Scientist: What surface does the binder cover? The target is a chalcone isomerase domain-containing protein from Zoogloea, and the design is a 63-residue minibinder.

Target: MKPFLRTALLAIAMLTGHAAHAGDIAGVHFDERTSLANSELQLNGGGLRTRFMLKIYAIGLYSPKKADNLEALLAQAGPRRIQIVTLRELTAEQFADGLVEGLRRNHTEAEYARLQARIDEFRAALLSLRNAAPNTVIRLEWLPGSGTRLLVGNEQRGRDIPGEDFQRGLLRIWLGDKPVDSDLRSSLLGRN

Starting binder: LSEDELEALADKYFDEFMRRKGVKGDPFRGLLFDPNDTDPDNPYNEQAEAEFLEMLLEKARQQ

Modelled complex:
């Protein structure tokens, strides 16, 4: 290959490549690394949830190792985190109804029925948000040996919800076959 | 038209648009519903979102 062609390709990449701020999603900083339950997690990916041209929230997925598909993510031992930062005011009902719809769409009737009591418990914990101001940090954390933890800011809401089947189901909202947004699913899996 | 300008127009007209679709109560409650729902009566479906974008672009031209 001629040196001129390689130089031109690099110059074009530098002119069209933006200095992407690692961990910035829609102007919201997400740490590239964080600790949870004495494990180091990496930002696997993240993106913006938008509806009707309204920016709703920024979201990031943390895992012990990078994964580019749901199966590979779930094969990892250790904790996980979904971190959501609201970009507008949201009521607890808006957020809860959206998440519960996402659960229903990604489960059969039989699967959903097996999760029902824990979905109801999760919904009740979400309703404790009442009215989340913009820039409210919401974390959904998988803690092996304990369960799924909901944090709003630094405060846990409800108890840890037991069972990996519930946590895997919760991830399907964004990473399942019927995600809330297929471009966002790709971004969360590091494919953008 | 910048993304921020489009969002500002969306903030201005979303409530009215949903009222015209027959939504009662909080117009933002269904905002996080699945947009790929094929129910033609769902005011938050993908087609309604496309209609809303067209309306916003028209409003921008009139200003």
């Amino acid at each position: 290959m001629k040196p001129f062609l390689r130089t031109a390709l690099l110059a074009i990449a530098m002119l069209t490549g933006h200095a992407a701020h690692a961990g910035d999603i829609a102007g919201v900083h997400f740490d590239e690394r964080t600790s949870l339950a004495n494990s180091e997690l990496q930002l696997n990916g993240g993106g913006l949830r938008t509806r009707f041209m309204l920016k709703i929230y920024a979201i990031g997925l943390y895992s012990p190792k990078k994964a580019d598909n749901l199966e590979a993510l779930l094969a990892q031992a250790g904790p996980r985190r979904i971190q959501i930062v609201t970009l507008r005011e949201l009521t607890a009902e808006q957020f809860a109804d959206g998440l519960v719809e996402g659960l229903r769409r990604n489960h059969t009737e039989a699967e959903y029925a097996r999760l029902q009591a824990r979905i109801d418990e999760f919904r009740a914990a979400l309703l404790s948000l009442r009215n989340a101001a913009p820039n409210t940090v919401i974390r959904l954390e998988w803690l092996p040996g304990s369960g799924t933890r909901l944090l709003v800011g630094n405060e846990q809401r409800g108890r840890d919800i037991p069972g990996e089947d519930f946590q895997r189901g919760l991830l399907r909202i964004w990473l399942g076959d019927k995600p809330v947004d297929s471009d966002l699913r790709s971004s969360l899996l590091g494919r953008n | 038209l910048s993304e921020d300008e489009l969002e500002a127009l969306a903030d201005k007209y979303f409530d009215e648009f949903m009222r015209r679709k027959g939504v009662k109560g909080d117009p933002f409650r269904g905002l996080l519903f699945d947009p790929n729902d094929t129910d033609p009566d769902n005011p938050y479906n993908e087609q309604a979102e496309a209609e809303f974008l067209e309306m916003l672009l028209e409003k921008a031209r009139q200003q």

Colleague: It covers a greasy stretch of the target, Phe52, Met53, Leu54 and Ile56, bordered by positively charged Arg51, Lys55 and Arg88, and extends onto a helix bearing Gln94, Asp97, Glu101 and Arg105. Every structure and outcome here is a computed prediction rather than a measurement. Each trial is compared with the parent sequence, the best design up to that point.

Scientist: Does F52W in the binder's third helix increase binding, decrease it or leave it unchanged?

Colleague: It decreases predicted binding. The binder's own Phe52 rests against target Phe52 and Met53. Tryptophan keeps the first contact and adds a hydrogen bond to that residue's backbone, but loses Met53, so the larger ring may fit less well.

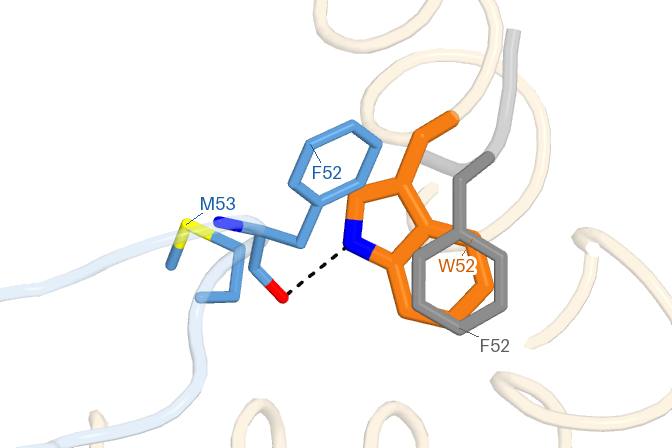
F52W near target Phe52 and Met53, with the old side chain gray, the new one orange and target residues blue. Each close-up shows one of several predicted models, with close polar atoms joined by dashes; the text follows the consensus of the predictions, so the two can differ.

Scientist: Is the D34T variant predicted to bind more strongly?

Colleague: Yes, it appears stronger in the prediction, and becomes the parent sequence. In the binder's loop, Asp34 forms a salt bridge with target Arg105 and a backbone hydrogen bond to Glu101. Threonine instead lies against Glu101, its backbone bonding to target Arg49. Removing a negative charge beside Glu101 may help, though salt bridges also rearrange along the binder's first helix.

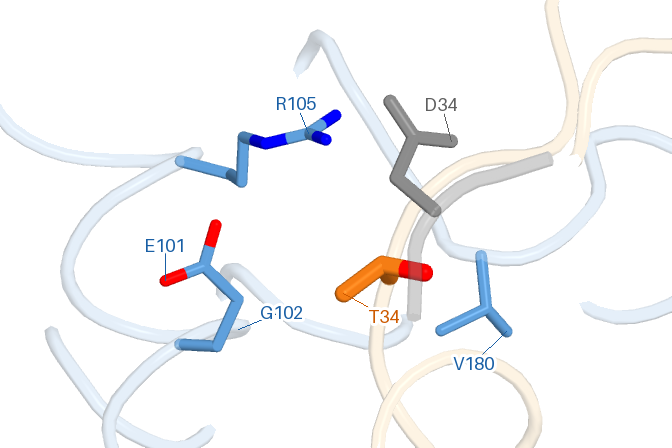
D34T with target Glu101, Gly102, Arg105 and Val180.

Scientist: True or false: T34A strengthens binding.

Colleague: False; predicted binding is essentially unchanged, so threonine stays. Alanine loses the contact with target Glu101, but its backbone still bonds to Arg49 and now to Arg51 too. This suggests that the earlier gain owes more to removing aspartate than to adding threonine.

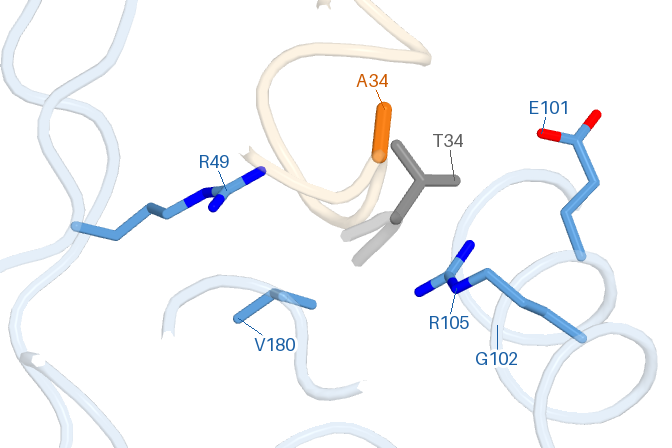
T34A with target Arg49, Glu101, Gly102, Arg105 and Val180.

Scientist: How would you classify the effect of L31M, in the second helix?

Colleague: Modelled binding is unchanged. Like leucine, methionine sits against target Phe52 and Ile56 and makes a backbone hydrogen bond to Arg49. It also reaches target Arg51, but either flexible or branched hydrophobic bulk seems to serve.

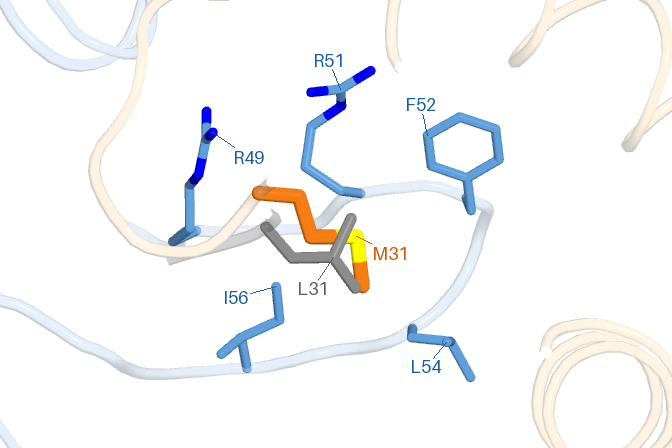
L31M among target Arg49, Arg51, Phe52, Leu54 and Ile56.

Scientist: Is E7L, in the first helix, expected to bind more tightly?

Colleague: No, it is expected to bind more weakly. Binder Glu7 lies against target Leu54 and Lys55, hydrogen-bonds to the Lys55 backbone and forms a salt bridge with Arg88. Leucine only grazes target Met53 and Lys55. It can neither accept that hydrogen bond nor pair with a charge, which probably explains the loss.

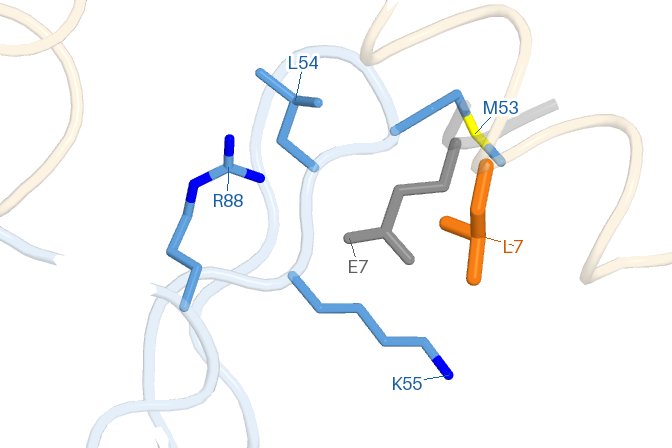
E7L with target Met53, Leu54, Lys55 and Arg88.

Scientist: True or false: R29D, in the second helix, improves binding.

Colleague: False; computed binding gets weaker. Binder Arg29 leans on target Asp97, whereas aspartate hydrogen-bonds to target Gln94, and binder Asp26 loses its own hold on that glutamine. A negative charge near Asp97 may be unwelcome, and the new bond seems merely to replace an old one.

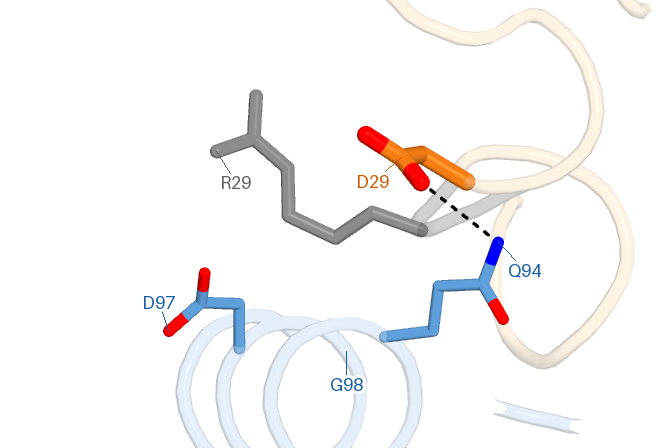
R29D beside target Gln94, Asp97 and Gly98.

Scientist: Does F52Y raise binding, lower it or leave it alone?

Colleague: It leaves predicted binding about the same. In the current parent sequence, binder Phe52 touches target Phe52, and tyrosine touches Met53 as well. Taken with the tryptophan trial, this suggests that a single aromatic ring suits the site.

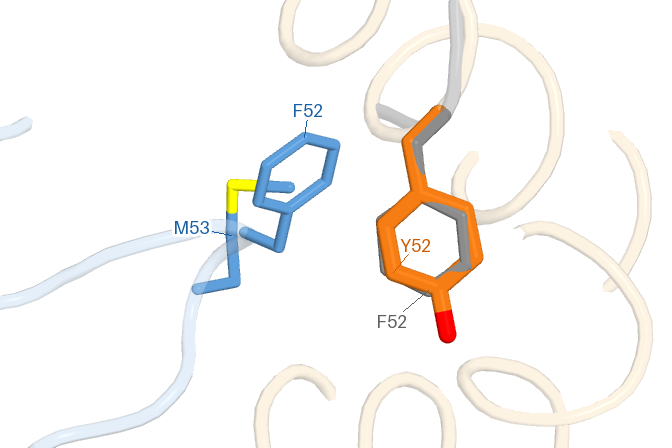
F52Y near target Phe52 and Met53, with the old binder laid onto the new pose.

Scientist: Is the D26T variant predicted to be a stronger binder?

Colleague: No, it appears comparable. Binder Asp26, in the loop before the second helix, both touches and hydrogen-bonds to target Gln94. Threonine keeps the contact without the bond, so that bond seems dispensable.

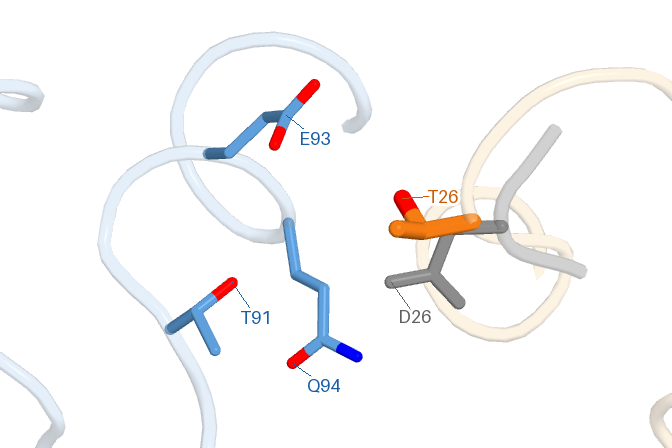
D26T with target Thr91, Glu93 and Gln94.

Scientist: True or false: N45M, in the loop before the third helix, strengthens binding.

Colleague: False; modelled binding weakens. Binder Asn45 only brushes target Arg51 and Phe52, while methionine settles against Phe52. Elsewhere, though, binder Glu7 loses its salt bridge to target Arg88, and binder Arg29 and Leu31 leave target Asp97 and Ile56. Those losses may outweigh the contacts gained.

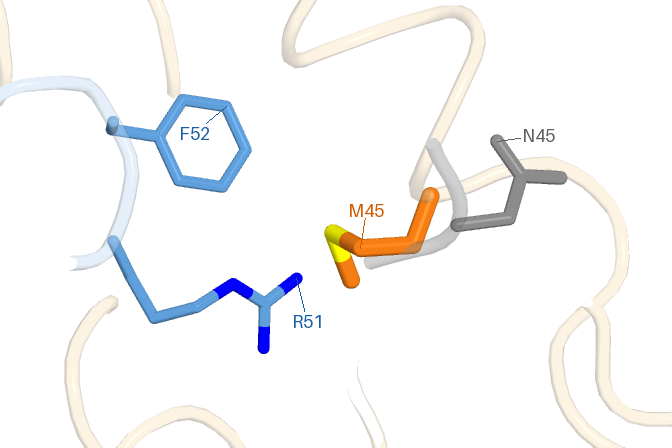
N45M beside target Arg51 and Phe52.

Scientist: With R29H, is binding increased, decreased or unchanged?

Colleague: Unchanged, by the prediction. Histidine preserves arginine's contact with target Asp97 and adds Gln94. That fits the idea that aspartate's charge causes the trouble here, with no particular need for arginine.

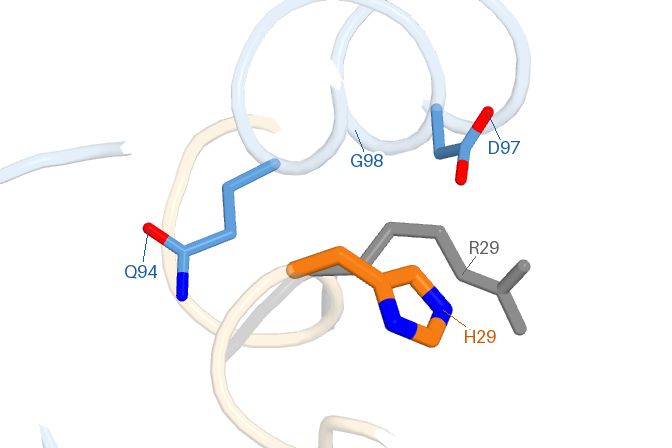
R29H with target Gln94, Asp97 and Gly98.

Scientist: Should we expect tighter binding from E3G, near the start of the first helix?

Colleague: No, the prediction is comparable. Binder Glu3 forms a salt bridge with target Lys55, and glycine has no lasting contact with the target. Charge pairs at the edge of an interface often contribute little because water competes for them, which may apply here.

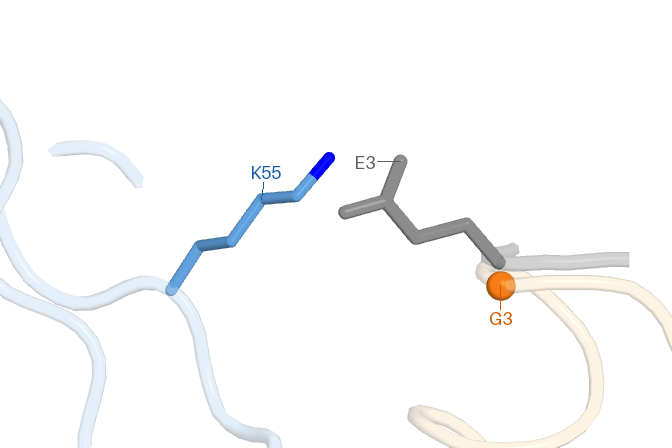
E3G beside target Lys55.

Scientist: True or false: F28Y, in the second helix, makes binding stronger.

Colleague: False; computed binding hardly moves. Binder Phe28 touches target Leu54, Arg88 and Gln94, while tyrosine retains only Leu54. The ring's other contacts apparently count for little.

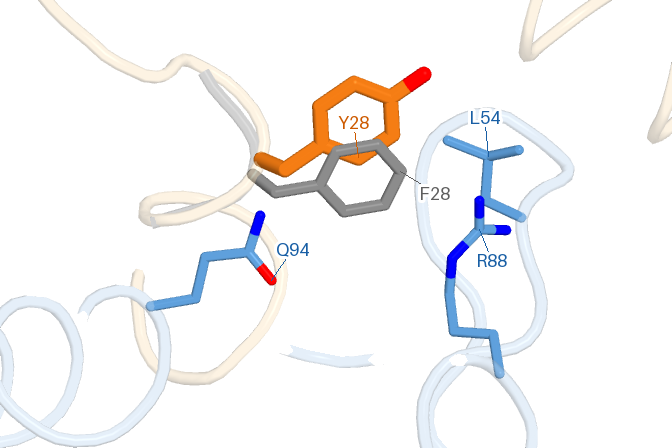
F28Y with target Leu54, Arg88 and Gln94.

Scientist: Which way does F14M, in the first helix, move binding, if at all?

Colleague: Predicted binding stays level. Binder Phe14 spans target Phe52 and Leu54, and methionine reaches only Phe52. The salt bridge from binder Glu7 to target Arg88 also goes, while the binder's loop gains contacts with target Arg105. These shifts may offset one another.

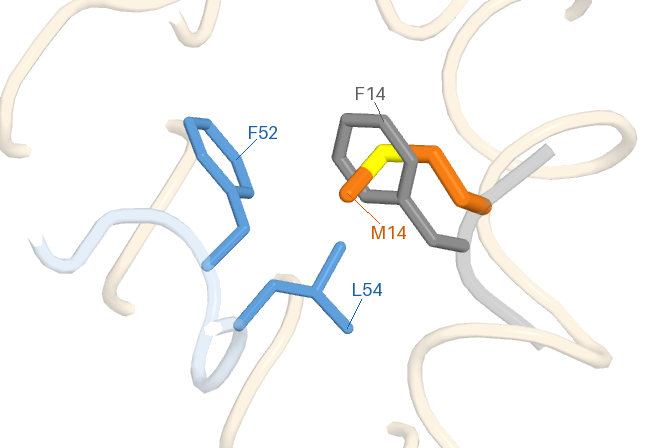
F14M beside target Phe52 and Leu54.

Scientist: Is F17Y, further along that helix, predicted to bind more strongly?

Colleague: No, it looks much the same. Either ring just skims target Phe52, and no other contacts shift, so the added hydroxyl seems to have nothing to do at the interface.

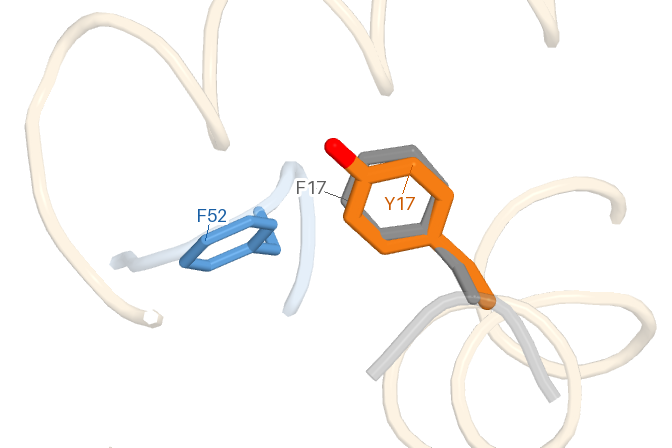
F17Y near target Phe52.

Scientist: True or false: F28R strengthens binding.

Colleague: True, predicted binding improves, and the change joins D34T in the parent sequence. Arginine gives up the ring's contacts with target Leu54, Arg88 and Gln94, and sits near the like charge of Arg88, so its own contacts don't explain the gain. The benefit may be indirect: binder Leu31 now meets target Arg51, and binder Leu32 meets target Gln94 and makes a backbone hydrogen bond to Arg49. But those contacts also appear with N45M, so they cannot be the whole explanation.

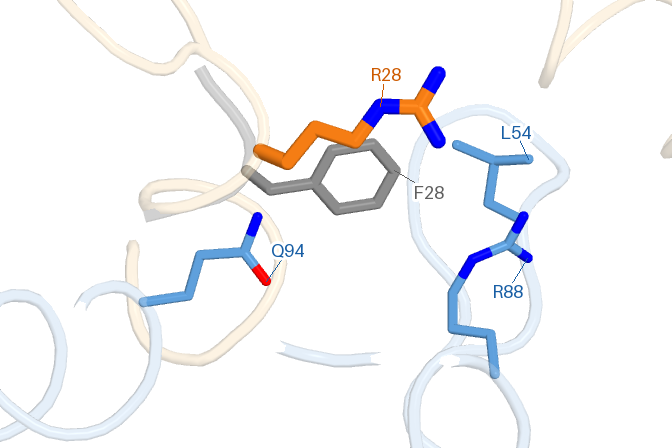
F28R with target Leu54, Arg88 and Gln94.

Scientist: How would you classify R29L on this parent sequence?

Colleague: Expected binding is unchanged. Binder Arg29 now lies along target Gln94, Asp97 and Gly98 and forms a salt bridge with Glu101. Leucine covers the same stretch without the bridge, suggesting that arginine's hydrocarbon stem does more here than its charge.

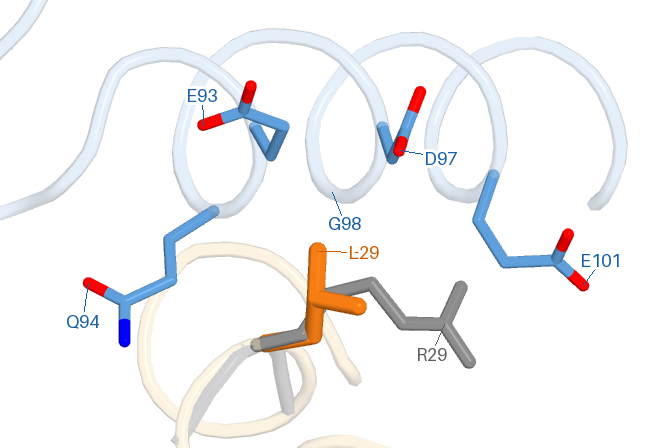
R29L with target Glu93, Gln94, Asp97, Gly98 and Glu101.

Scientist: Is M55F, in the third helix, modelled as binding more tightly?

Colleague: No, it comes out comparable. Neither methionine nor phenylalanine keeps in contact with the target from this position, so the ring presumably has no target surface to bury.

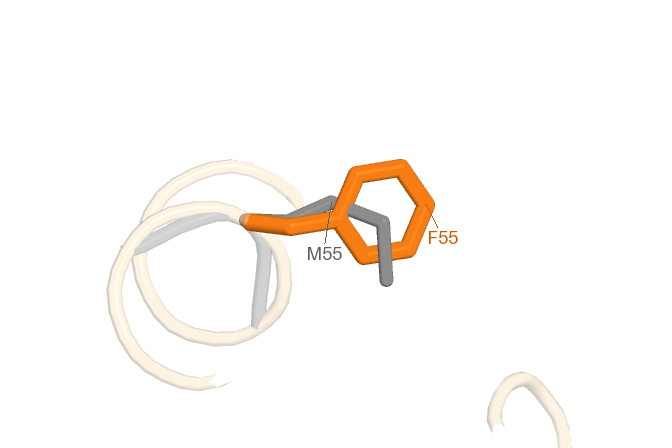
M55F with the old binder laid onto the new pose and no target residue close enough to draw.

Scientist: True or false: T34W improves binding.

Colleague: False; predicted binding is essentially the same. The backbone of binder Thr34 bonds to target Arg49 and Arg51. Tryptophan keeps the Arg49 bond, hydrogen-bonds to target Glu101 and lies against it and Arg105, while binder Asp37 and Asp39 gain salt bridges to Arg105. However, binder Phe33 and Asn36 lose their packing against target Val180 and Asp181, so the loop may simply trade one grip for another.

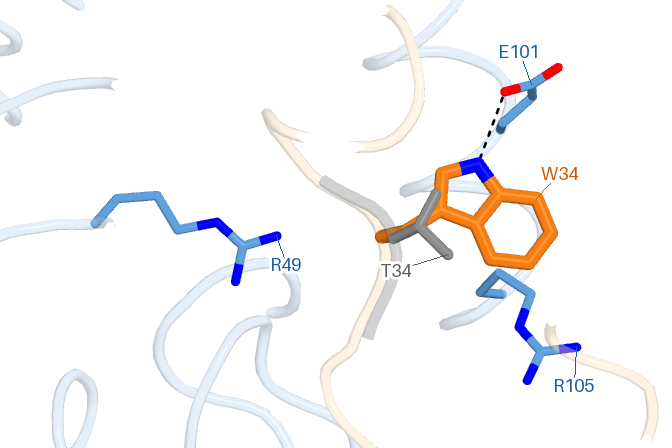
T34W with target Arg49, Glu101 and Arg105.

Scientist: Which design comes out best overall?

Colleague: The one carrying D34T and F28R. It is predicted to bind far better than the starting design, and its interface is modelled with confidence.

Final binder: LSEDELEALADKYFDEFMRRKGVKGDPRRGLLFTPNDTDPDNPYNEQAEAEFLEMLLEKARQQ

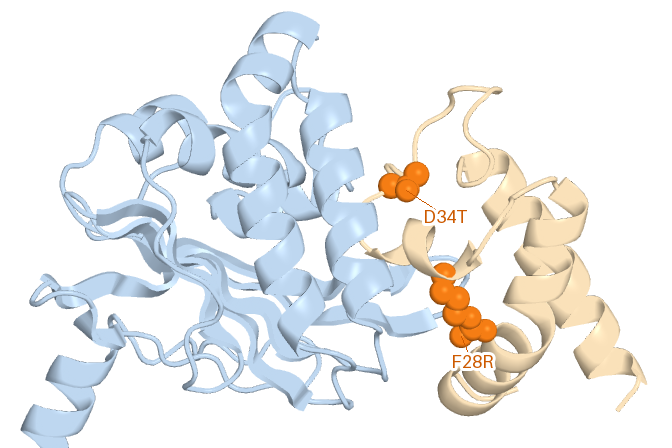
The whole final complex, with the target pale blue, the binder pale orange and the side chains changed by D34T and F28R as orange spheres.

Scientist: So what does this target want from a binder?

Colleague: The predictions favor hydrophobic cover over target Phe52, Met53, Leu54 and Ile56, supplied largely by binder Leu6, Ala10, Phe14, Met18, Leu31, Tyr44, Phe52 and Leu53. Methionine is tolerated at binder positions 14 and 31, and tyrosine at 52. Binder Leu32 and Phe33 reach target Tyr57 and Phe95, with Phe33 also nestling against Leu99, Ile173 and Trp174. Large hydrophobic side chains look appropriate there, though no trial changes them.

Around that core, the predictions favor glutamate at binder position 7, where it meets the backbone of target Lys55 and the charge of Arg88. Binder Asp11 and Glu49, also untested, pair with target Arg88 and Arg51, and the backbones of binder residues 31, 32 and 34 bond to target Arg49. Arginine is preferred to phenylalanine or tyrosine at binder position 28, for unclear reasons. Position 34 accepts neutral side chains of very different sizes, and position 29 accepts arginine, histidine or leucine.

The choices to avoid in the binder are aspartate at 29 or 34, both near acidic residues of the target helix, along with leucine at 7, methionine at 45 and tryptophan at 52.